A proline on a loop is the landmark of this site on the HTH HARE-type domain-containing protein from Bacillota. The binder, an antibody Fv, gathers side chains from both of its chains around that small ring.

Target sequence: MTQCEAIIEALQALGGEATIKEVDEWLDRNYPNRWKGSGTSLADMVPLERGGNISSSVPQHFRVLERVGPGRYKLTYEL

Starting design: VH: QVQLVQSGAEVKKPGASVKVSCKAFGYTFTGHFMHWVRQAPGQGLEWVGWISPKKGTSNYAQKFQGRVTMTRDTSISTAYMELSRLRSDDTAVYYCAREGPTGVDLDIWGQGTMVTVSS VL: DIQMTQSPSSVSASVGDRVTIACRASESIKYYLNWYQQRPGKAPQLLIYAASNLASGVPSRFSGSGSGTDFTLTINSLQPEDFATYYCQQGFDFPLTFGGGTKLEIK

Co-folded model of the target and the binder:
């Protein structure tokens, strides 16, 4: 399981929208000691047309987030 | 070049309001959240709140709820912060700061606007 | 609110010295810690983001380290232009909070 897959699972469980802190706390409970934090991956999972980083190395099929506030992300596809 | 240019210094009496402007250059204004941070003379930095230039939605630190309003005009790439019912401890330099692309870091700052509140 | 405590509040050092500035969070902020440099009379400038990444254009003599609650900014081979106040800031939870600052004076 990749970090991007786990982030999507976390966001789905949290209702489709969450902060970096909420995602990291969920990941710590469900995947303890697996990742140091989700913030960089969350930012890189925003597609270019929504203001994402052109140099992101995250696979396109994981670029499924929208930034909706400082440190707050939302899944852009249907739940 | 990417920069934020703020309005000039203001002198106000207690009870008045002040509105500070912050004009963005060299980047897509609606692509980044805008934060406001203040610094009293000789003191540290204090976060006031943020606005989404795209949506116009904002969020304020609890201390400023009810006294601060953040707005923007996307046609001129300008953000505004209005602080009402001013008191002497509102005397500070007020900065606008752009949120960076990778997180809640403030990567570009305006030059600051001194607001002095005195009787 | 997450309290950020910086130490020391001020330090004097000579050109060429190695200077270390500490920042402590009241609870874990993982790696979501930023550092800013503020030269006298100027706005702050981003120096380091996500604990250890240098912002664009920042000289390699600056470095950041730490995670959780304890963080360090290090300046190797101090230069005259490094005379400034340094602030840490957590970006993990709202409200955003800053350390009280560390003033670096060059002898």
């Amino acid at each position: 399981m990749t970090q991007c897959e786990a982030i999507i699972e976390a966001l789905q469980a949290l209702g489709g929208e969450a902060t970096i802190k909420e995602v990291d706390e969920w990941l710590d409970r469900n995947y303890p000691n697996r990742w140091k934090g989700s913030g960089t991956s969350l930012a890189d999972m925003v597609p270019l047309e929504r203001g994402g980083n052109i140099s992101s190395s995250v696979p396109q099929h994981f670029r499924v987030l929208e930034r909706v506030g400082p440190g707050r992300y939302k899944l852009t596809y249907e739940l | 070049q990417v920069q934020l240019v703020q309005s000039g210094a203001e002198v106000k009496k207690p009870g008045a309001s002040v509105k500070v402007s912050c004009k963005a250059f060299g980047y897509t204004f609606t692509g980044h959240f805008m934060h406001w941070v203040r610094q009293a003379p000789g003191q540290g930095l204090e976060w006031v709140g943020w606005i989404s230039p795209k949506k116009g939605t904002s969020n304020y630190a609890q201390k400023f709820q009810g006294r601060v309003t953040m707005t923007r005009d996307t046609s001129i790439s300008t953000a505004y912060m209005e602080l009402s019912r001013l008191r002497s401890d509102d005397t500070a330099v007020y900065y606008c700061a752009r949120e960076g692309p990778t997180g809640v870091d403030l990567d570009i700052w305006g030059q600051g606007t001194m607001v002095t509140v005195s009787s | 609110d997450i309290q950020m405590t910086q130490s020391p509040s001020s330090v004097s050092a000579s050109v060429g010295d190695r200077v270390t500035i500490a920042c402590r969070a009241s609870e874990s902020i993982k790696y979501y810690l930023n550092w800013y440099q503020q030269r006298p009379g100027k706005a702050p400038q981003l120096l380091i983001y996500a604990a250890s990444n240098l912002a664009s254009g920042v000289p390699s003599r600056f470095s950041g380290s730490g995670s959780g609650t304890d963080f360090t900014l290090t300046i190797n081979s101090l230069q005259p232009e490094d005379f400034a106040t340094y602030y840490c800031q957590q970006g993990f939870d709202f409200p955003l909070t800053f350390g009280g600052g560390t003033k670096l004076e060059i002898k």

The proline is the target's P70, and the heavy chain meets it together with the strand leading up to it, R67 to G69. The light chain also covers a helix bearing I20, K21, D24 and D28, and a glycine-rich stretch beginning at K36. Binder residues are marked heavy-chain or light-chain, and unmarked residues belong to the target. Numbering runs sequentially along each chain, without an antibody scheme. All structures and effects here come from computation, and none was measured in an experiment.

## Mutant 1: two aromatic rings

Heavy-chain W50 rests on G69 and P70, while light-chain Y31 lies against K36 and G37 and hydrogen-bonds to the backbone of G37 and G39. What happens with heavy-chain W50->P and light-chain Y31->L?

Predicted affinity falls sharply, and no reliable pose emerges. Losing either ring could be responsible, and proline may also distort its own strand. The starting design remains the running best.

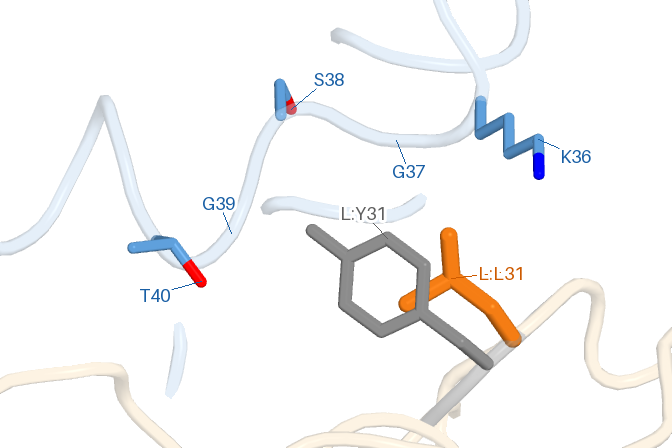
Light-chain Y31->L beside target residues K36 to T40, with the old side chain gray, the new one orange and the target blue. Throughout, dashed lines are the polar contacts of just the one model drawn; the text follows the consensus of the predictions, so the two can differ.

## Mutant 2: a pair of tryptophans

Heavy-chain F33 lies along R67 to P70, and light-chain D93 forms a salt bridge with K21. How do heavy-chain F33->W and light-chain D93->W fare?

The mutant ranks far lower and cannot be placed on the target with confidence. Tryptophan may be too bulky at one or both positions, but the effects cannot be separated.

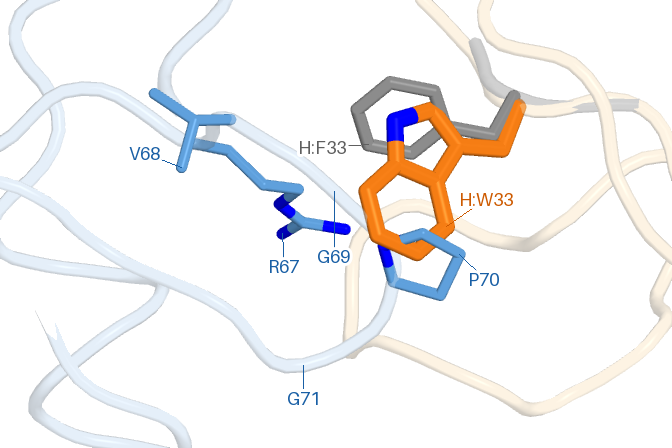
Heavy-chain F33->W, laid onto the earlier design's pose, with target residues R67 to G71.

## Mutant 3: two hydroxyl groups

Heavy-chain T102 only grazes G39, A43 and R67, whereas light-chain Y31 hydrogen-bonds to the target's backbone. What follows from heavy-chain T102->G with light-chain Y31->F?

Together they are predicted to destabilize the complex greatly. The pose is too uncertain to show new contacts or to tell which mutation matters more.

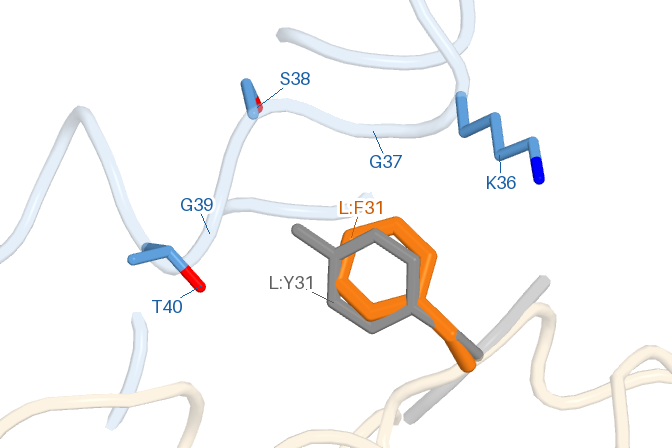
Light-chain Y31->F next to target residues K36 to T40.

## Mutant 4: glycine in CDR-H3

What does heavy-chain T102->G do alone, given the threonine's faint contact with G39, A43 and R67?

It is predicted to be harmful, though less so than the pair. The glycine brushes only A43. Such marginal contacts explain little, and the cost may instead come from a more flexible loop.

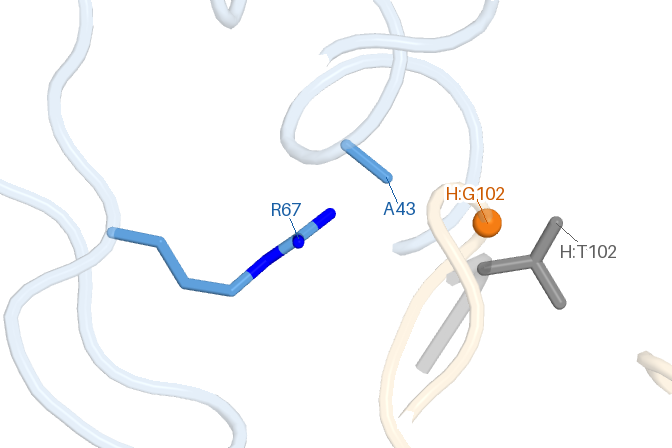
Heavy-chain T102->G with target residues A43 and R67.

## Mutant 5: light-chain aromatics

Light-chain Y31 sits on K36 and G37, and light-chain F92 leans on K21. How does the complex respond to light-chain Y31->W and light-chain F92->L?

Predicted affinity falls steeply, leaving no trustworthy pose. Tryptophan probably cannot reproduce the tyrosine's backbone hydrogen bonds, although the leucine may share the blame.

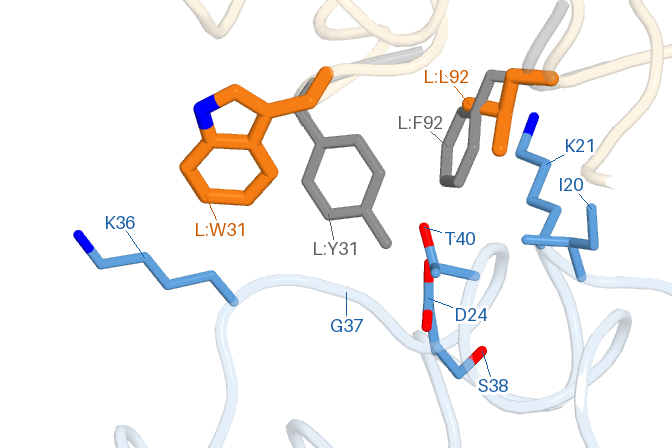
Light-chain Y31->W and F92->L among target residues including K21, D24, K36 and G37.

## Mutant 6: polar to aliphatic

Heavy-chain H35 touches P70, and light-chain D93 pairs with the charge of K21. What comes of heavy-chain H35->L and light-chain D93->V?

The pair is predicted to be harmless, ranking about level with the running best, and is not carried forward. The valine still touches K21, without a salt bridge, and the leucine makes no lasting contact. Heavy-chain E99 and V104 slip off P70, and heavy-chain P101 loses its backbone hydrogen bond to R67. A new hydrogen bond from light-chain K30 to the backbone of K36 may partly compensate.

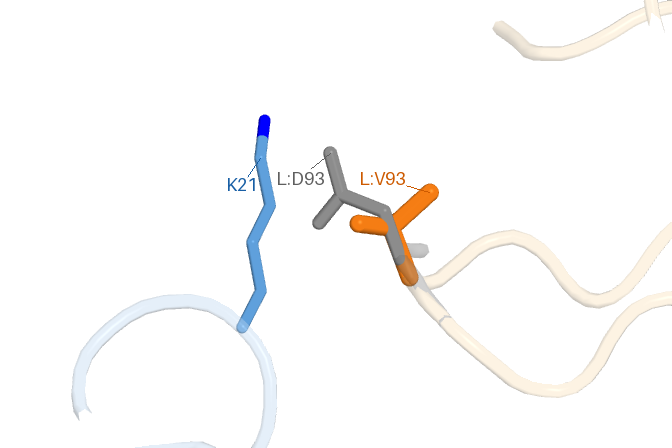
Light-chain D93->V beside the target's K21.

## Mutant 7: tyrosine to phenylalanine

Light-chain Y31 covers K36 and G37 while bonding to the backbone of G37 and G39. What does light-chain Y31->F do by itself?

This mutant ranks lower. The ring still meets K36 and G37, and light-chain K30 gains a salt bridge with D24, but the backbone hydrogen bonds are gone. Since only the hydroxyl was removed, those bonds are the likely reason tyrosine suits this position.

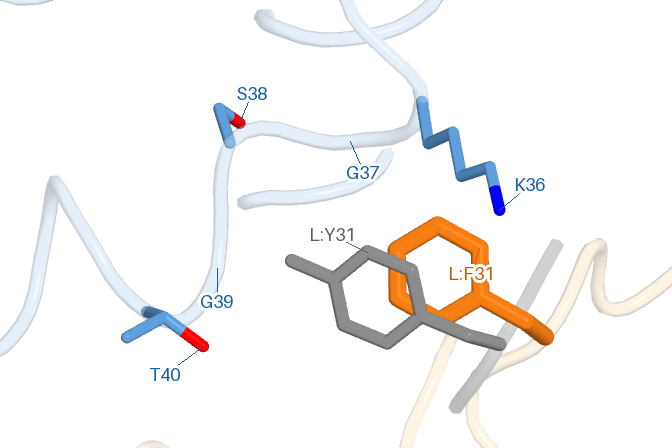
Light-chain Y31->F against the target stretch from K36 to T40.

## Mutant 8: phenylalanine to tyrosine

Light-chain F92 rests against K21. What is the effect of adding a hydroxyl through light-chain F92->Y?

The mutation is predicted to stabilize the complex, and this mutant becomes the running best. The tyrosine keeps K21 and also reaches I20, which suggests a closer fit against the helix.

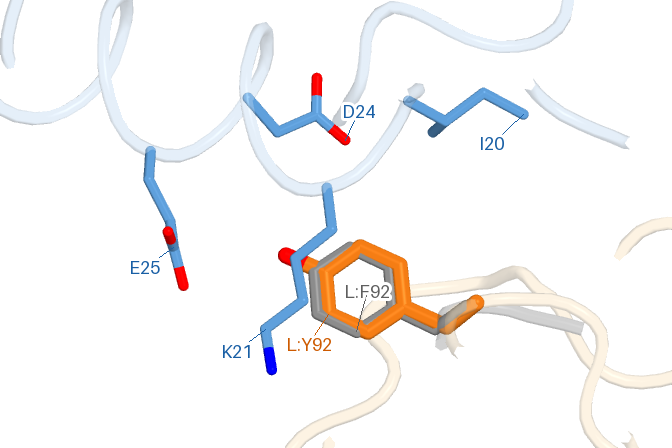
Light-chain F92->Y with target residues I20, K21, D24 and E25.

## Mutant 9: both CDR3 loops

Heavy-chain P101 hydrogen-bonds to R67 through its backbone, and light-chain Y92 now touches I20 and K21. Where do heavy-chain P101->T and light-chain Y92->W lead?

Predicted affinity falls. The threonine merely skims A43, G51, N53 and R67, the tryptophan trades I20 for D24, and light-chain Y31 loses a hydrogen bond it had been making to the backbone of T40. The missing bonds may explain the drop, but neither mutation is isolated.

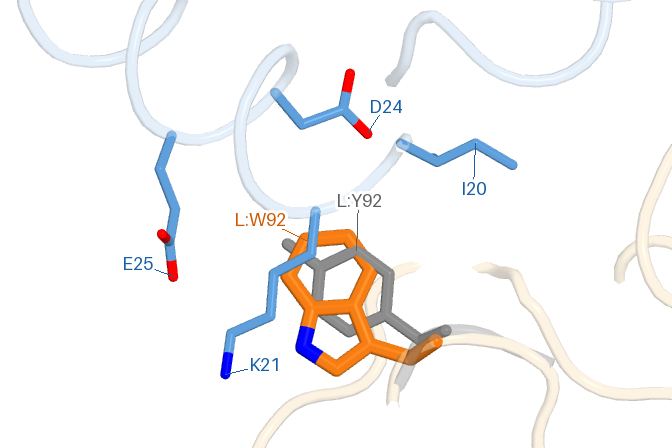
Light-chain Y92->W near target residues I20, K21, D24 and E25.

## Mutant 10: around the target's proline

Heavy-chain W50 contacts G69 and P70, and heavy-chain V104 also meets P70. What if one shrinks and the other grows, with heavy-chain W50->N and V104->Y?

The combination is predicted to be very harmful, and no dependable pose is found. Asparagine offers little of tryptophan's flat surface, and tyrosine may crowd P70; either could account for the result.

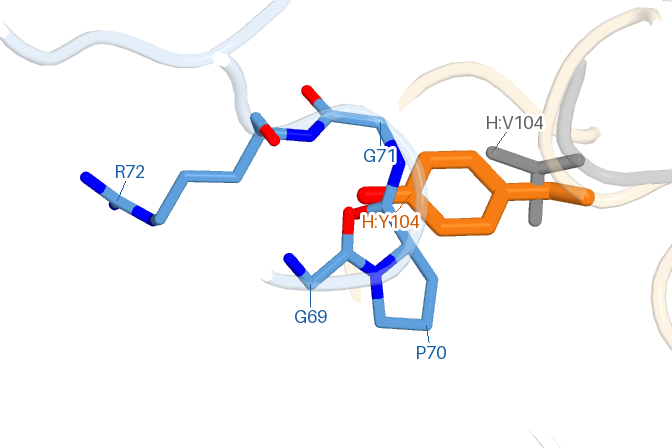
Heavy-chain V104->Y, laid onto the earlier design's pose, with target residues G69 to R72.

## Mutant 11: both CDR1 loops

Heavy-chain F33 spans R67 to P70. Light-chain Y32 touches I20, D24 and G39, and hydrogen-bonds to D24 and the backbone of S38 and G39. How do heavy-chain F33->D and light-chain Y32->A turn out?

They are predicted to destabilize the complex severely, and the binder's placement becomes uncertain. The likely cause is that both chains lose a broad aromatic contact at once, along with the tyrosine's hydrogen bonds.

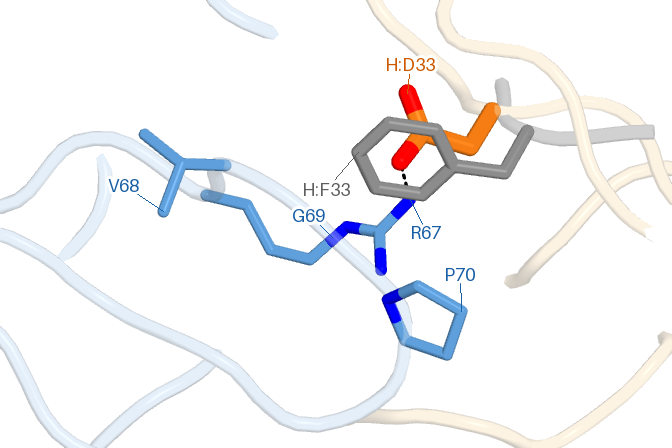
Heavy-chain F33->D beside target residues R67 to P70.

## Mutant 12: threonine in CDR-H1

What happens when heavy-chain F33->T alone replaces the ring lying along R67, V68, G69 and P70?

The mutant ranks far lower. Threonine scarcely reaches G69 and P70, and light-chain Y92 loses I20. Heavy-chain K54 gains contact and a salt bridge with E66, but also approaches the like-charged R50. A short side chain apparently cannot cover this strand as the phenyl ring does.

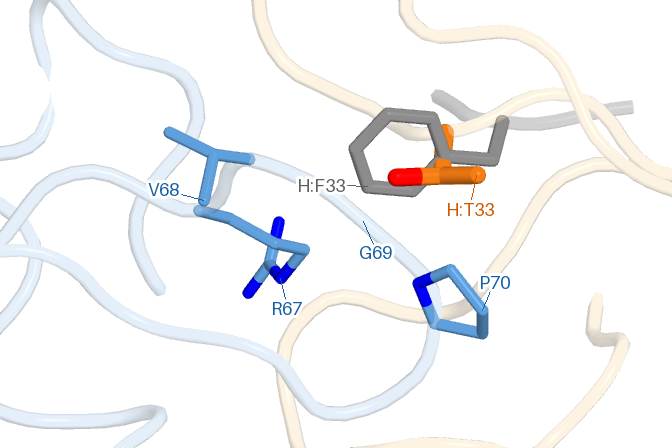
Heavy-chain F33->T with target residues R67, V68, G69 and P70.

## Mutant 13: neutral polar side chains

The backbone of heavy-chain P101 bonds to R67, and light-chain D93 makes its salt bridge with K21. What do heavy-chain P101->T and light-chain D93->N bring?

Predicted affinity falls a long way. The threonine keeps the bond to R67, and the asparagine touches K21 without the charge pair. That loss is an incomplete explanation, because mutant 6 gives up the same salt bridge at no net cost. Removing proline's restraint on the loop may contribute.

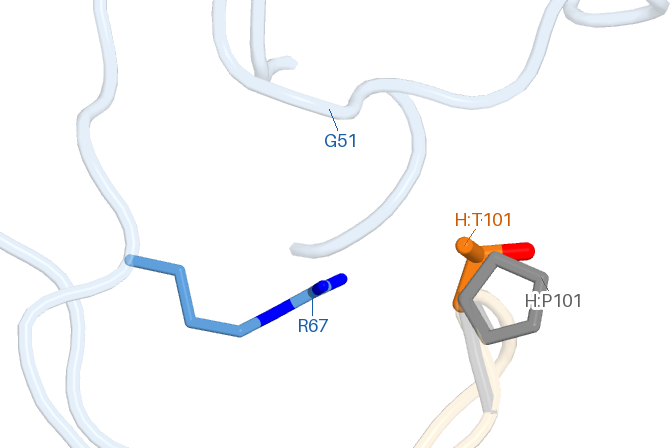
Heavy-chain P101->T with target residues G51 and R67.

## Mutant 14: neighbouring isoleucines

Heavy-chain G103 hardly reaches R67, and heavy-chain V104 sits against P70. How does the binder fare with heavy-chain G103->I and V104->I?

Predicted affinity rises, and both mutations join light-chain Y92 in the running best. Heavy-chain I103 settles on G39, and heavy-chain I104 covers G71 as well as P70, although light-chain Y92 lets go of I20. Target glycines leave their backbone exposed, so the added hydrocarbon plausibly fills space above them. The credit belongs to the pair.

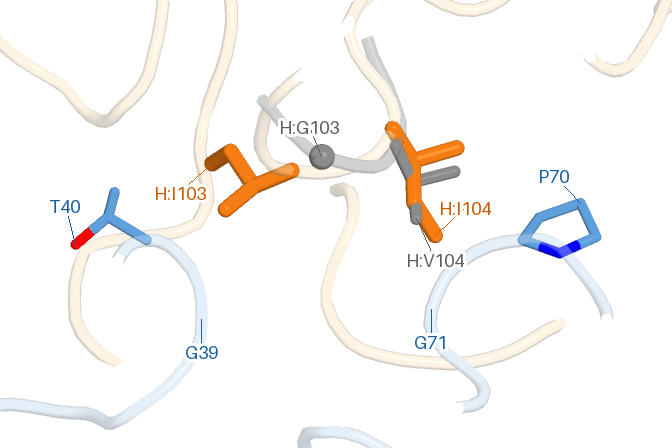
Heavy-chain G103->I and V104->I with target residues G39, T40, P70 and G71.

## Mutant 15: larger side chains at P70

In the running best, heavy-chain E99 and light-chain F94 both press against P70. What results from heavy-chain E99->F and light-chain F94->W?

This pair is predicted to be strongly harmful. Both new rings still touch P70, so the contacts do not explain it. Crowding is possible, as is the loss of a negative charge near R67, the glutamate's salt-bridge partner in the starting design.

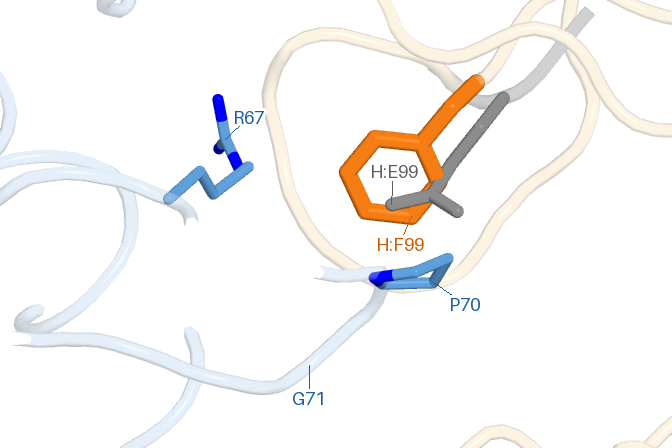
Heavy-chain E99->F near target residues R67, P70 and G71.

## Mutant 16: one more carbon each

Neither heavy-chain D107 nor light-chain G91 makes consistent contact with the target. What do heavy-chain D107->E and light-chain G91->A do?

The mutant ranks higher and becomes the running best. Neither new residue holds a contact with the target, but heavy-chain P101 now rests on N53. An indirect adjustment of the loops is plausible, and either mutation could be its source.

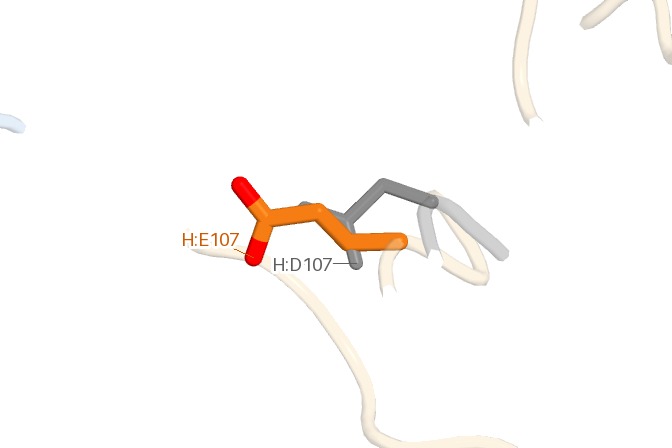
Heavy-chain D107->E, with no target residue close enough to be drawn.

## What the predictions favor

The overall best design carries heavy-chain G103->I, V104->I and D107->E with light-chain G91->A and F92->Y. It ranks far higher than the starting design, and its interface is predicted with confidence.

Final design: VH: QVQLVQSGAEVKKPGASVKVSCKAFGYTFTGHFMHWVRQAPGQGLEWVGWISPKKGTSNYAQKFQGRVTMTRDTSISTAYMELSRLRSDDTAVYYCAREGPTIIDLEIWGQGTMVTVSS VL: DIQMTQSPSSVSASVGDRVTIACRASESIKYYLNWYQQRPGKAPQLLIYAASNLASGVPSRFSGSGSGTDFTLTINSLQPEDFATYYCQQAYDFPLTFGGGTKLEIK

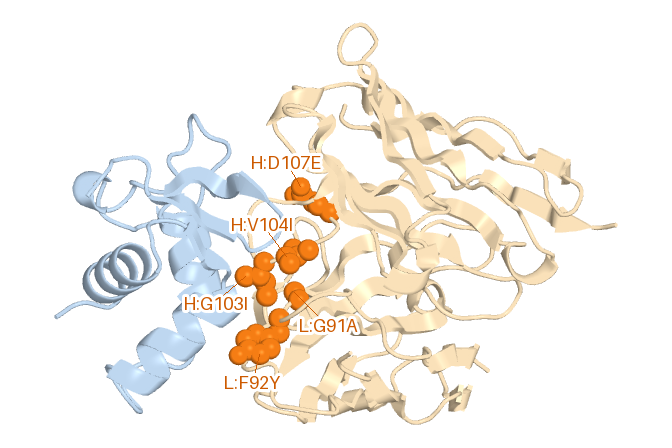
The whole final complex, with the target pale blue, the binder pale orange and side chains that differ from the start as orange spheres.

Around P70, the predictions favor a close-fitting, largely nonpolar enclosure. Phenylalanine at heavy-chain 33 has the clearest support. Heavy-chain W50 and E99 and light-chain F94 also look worth keeping, though they were changed only in pairs. Isoleucines at heavy-chain 103 and 104 together extend the contact to G39, T40 and G71.

Along the glycine-rich stretch, the favored side chains are tyrosines at light-chain 31 and 32, which both cover the backbone and hydrogen-bond to it. The helix is best met by tyrosine at light-chain 92, while light-chain K30 and D93 supply charges opposite to D28 and K21. The K21 salt bridge appears dispensable in at least one combination.

The predictions argue against shrinking heavy-chain F33, removing the hydroxyl of light-chain Y31, or putting glycine at heavy-chain 102. On the weaker evidence of paired mutations, they also discourage replacing heavy-chain P101 or fitting larger aromatic rings around the target's P70.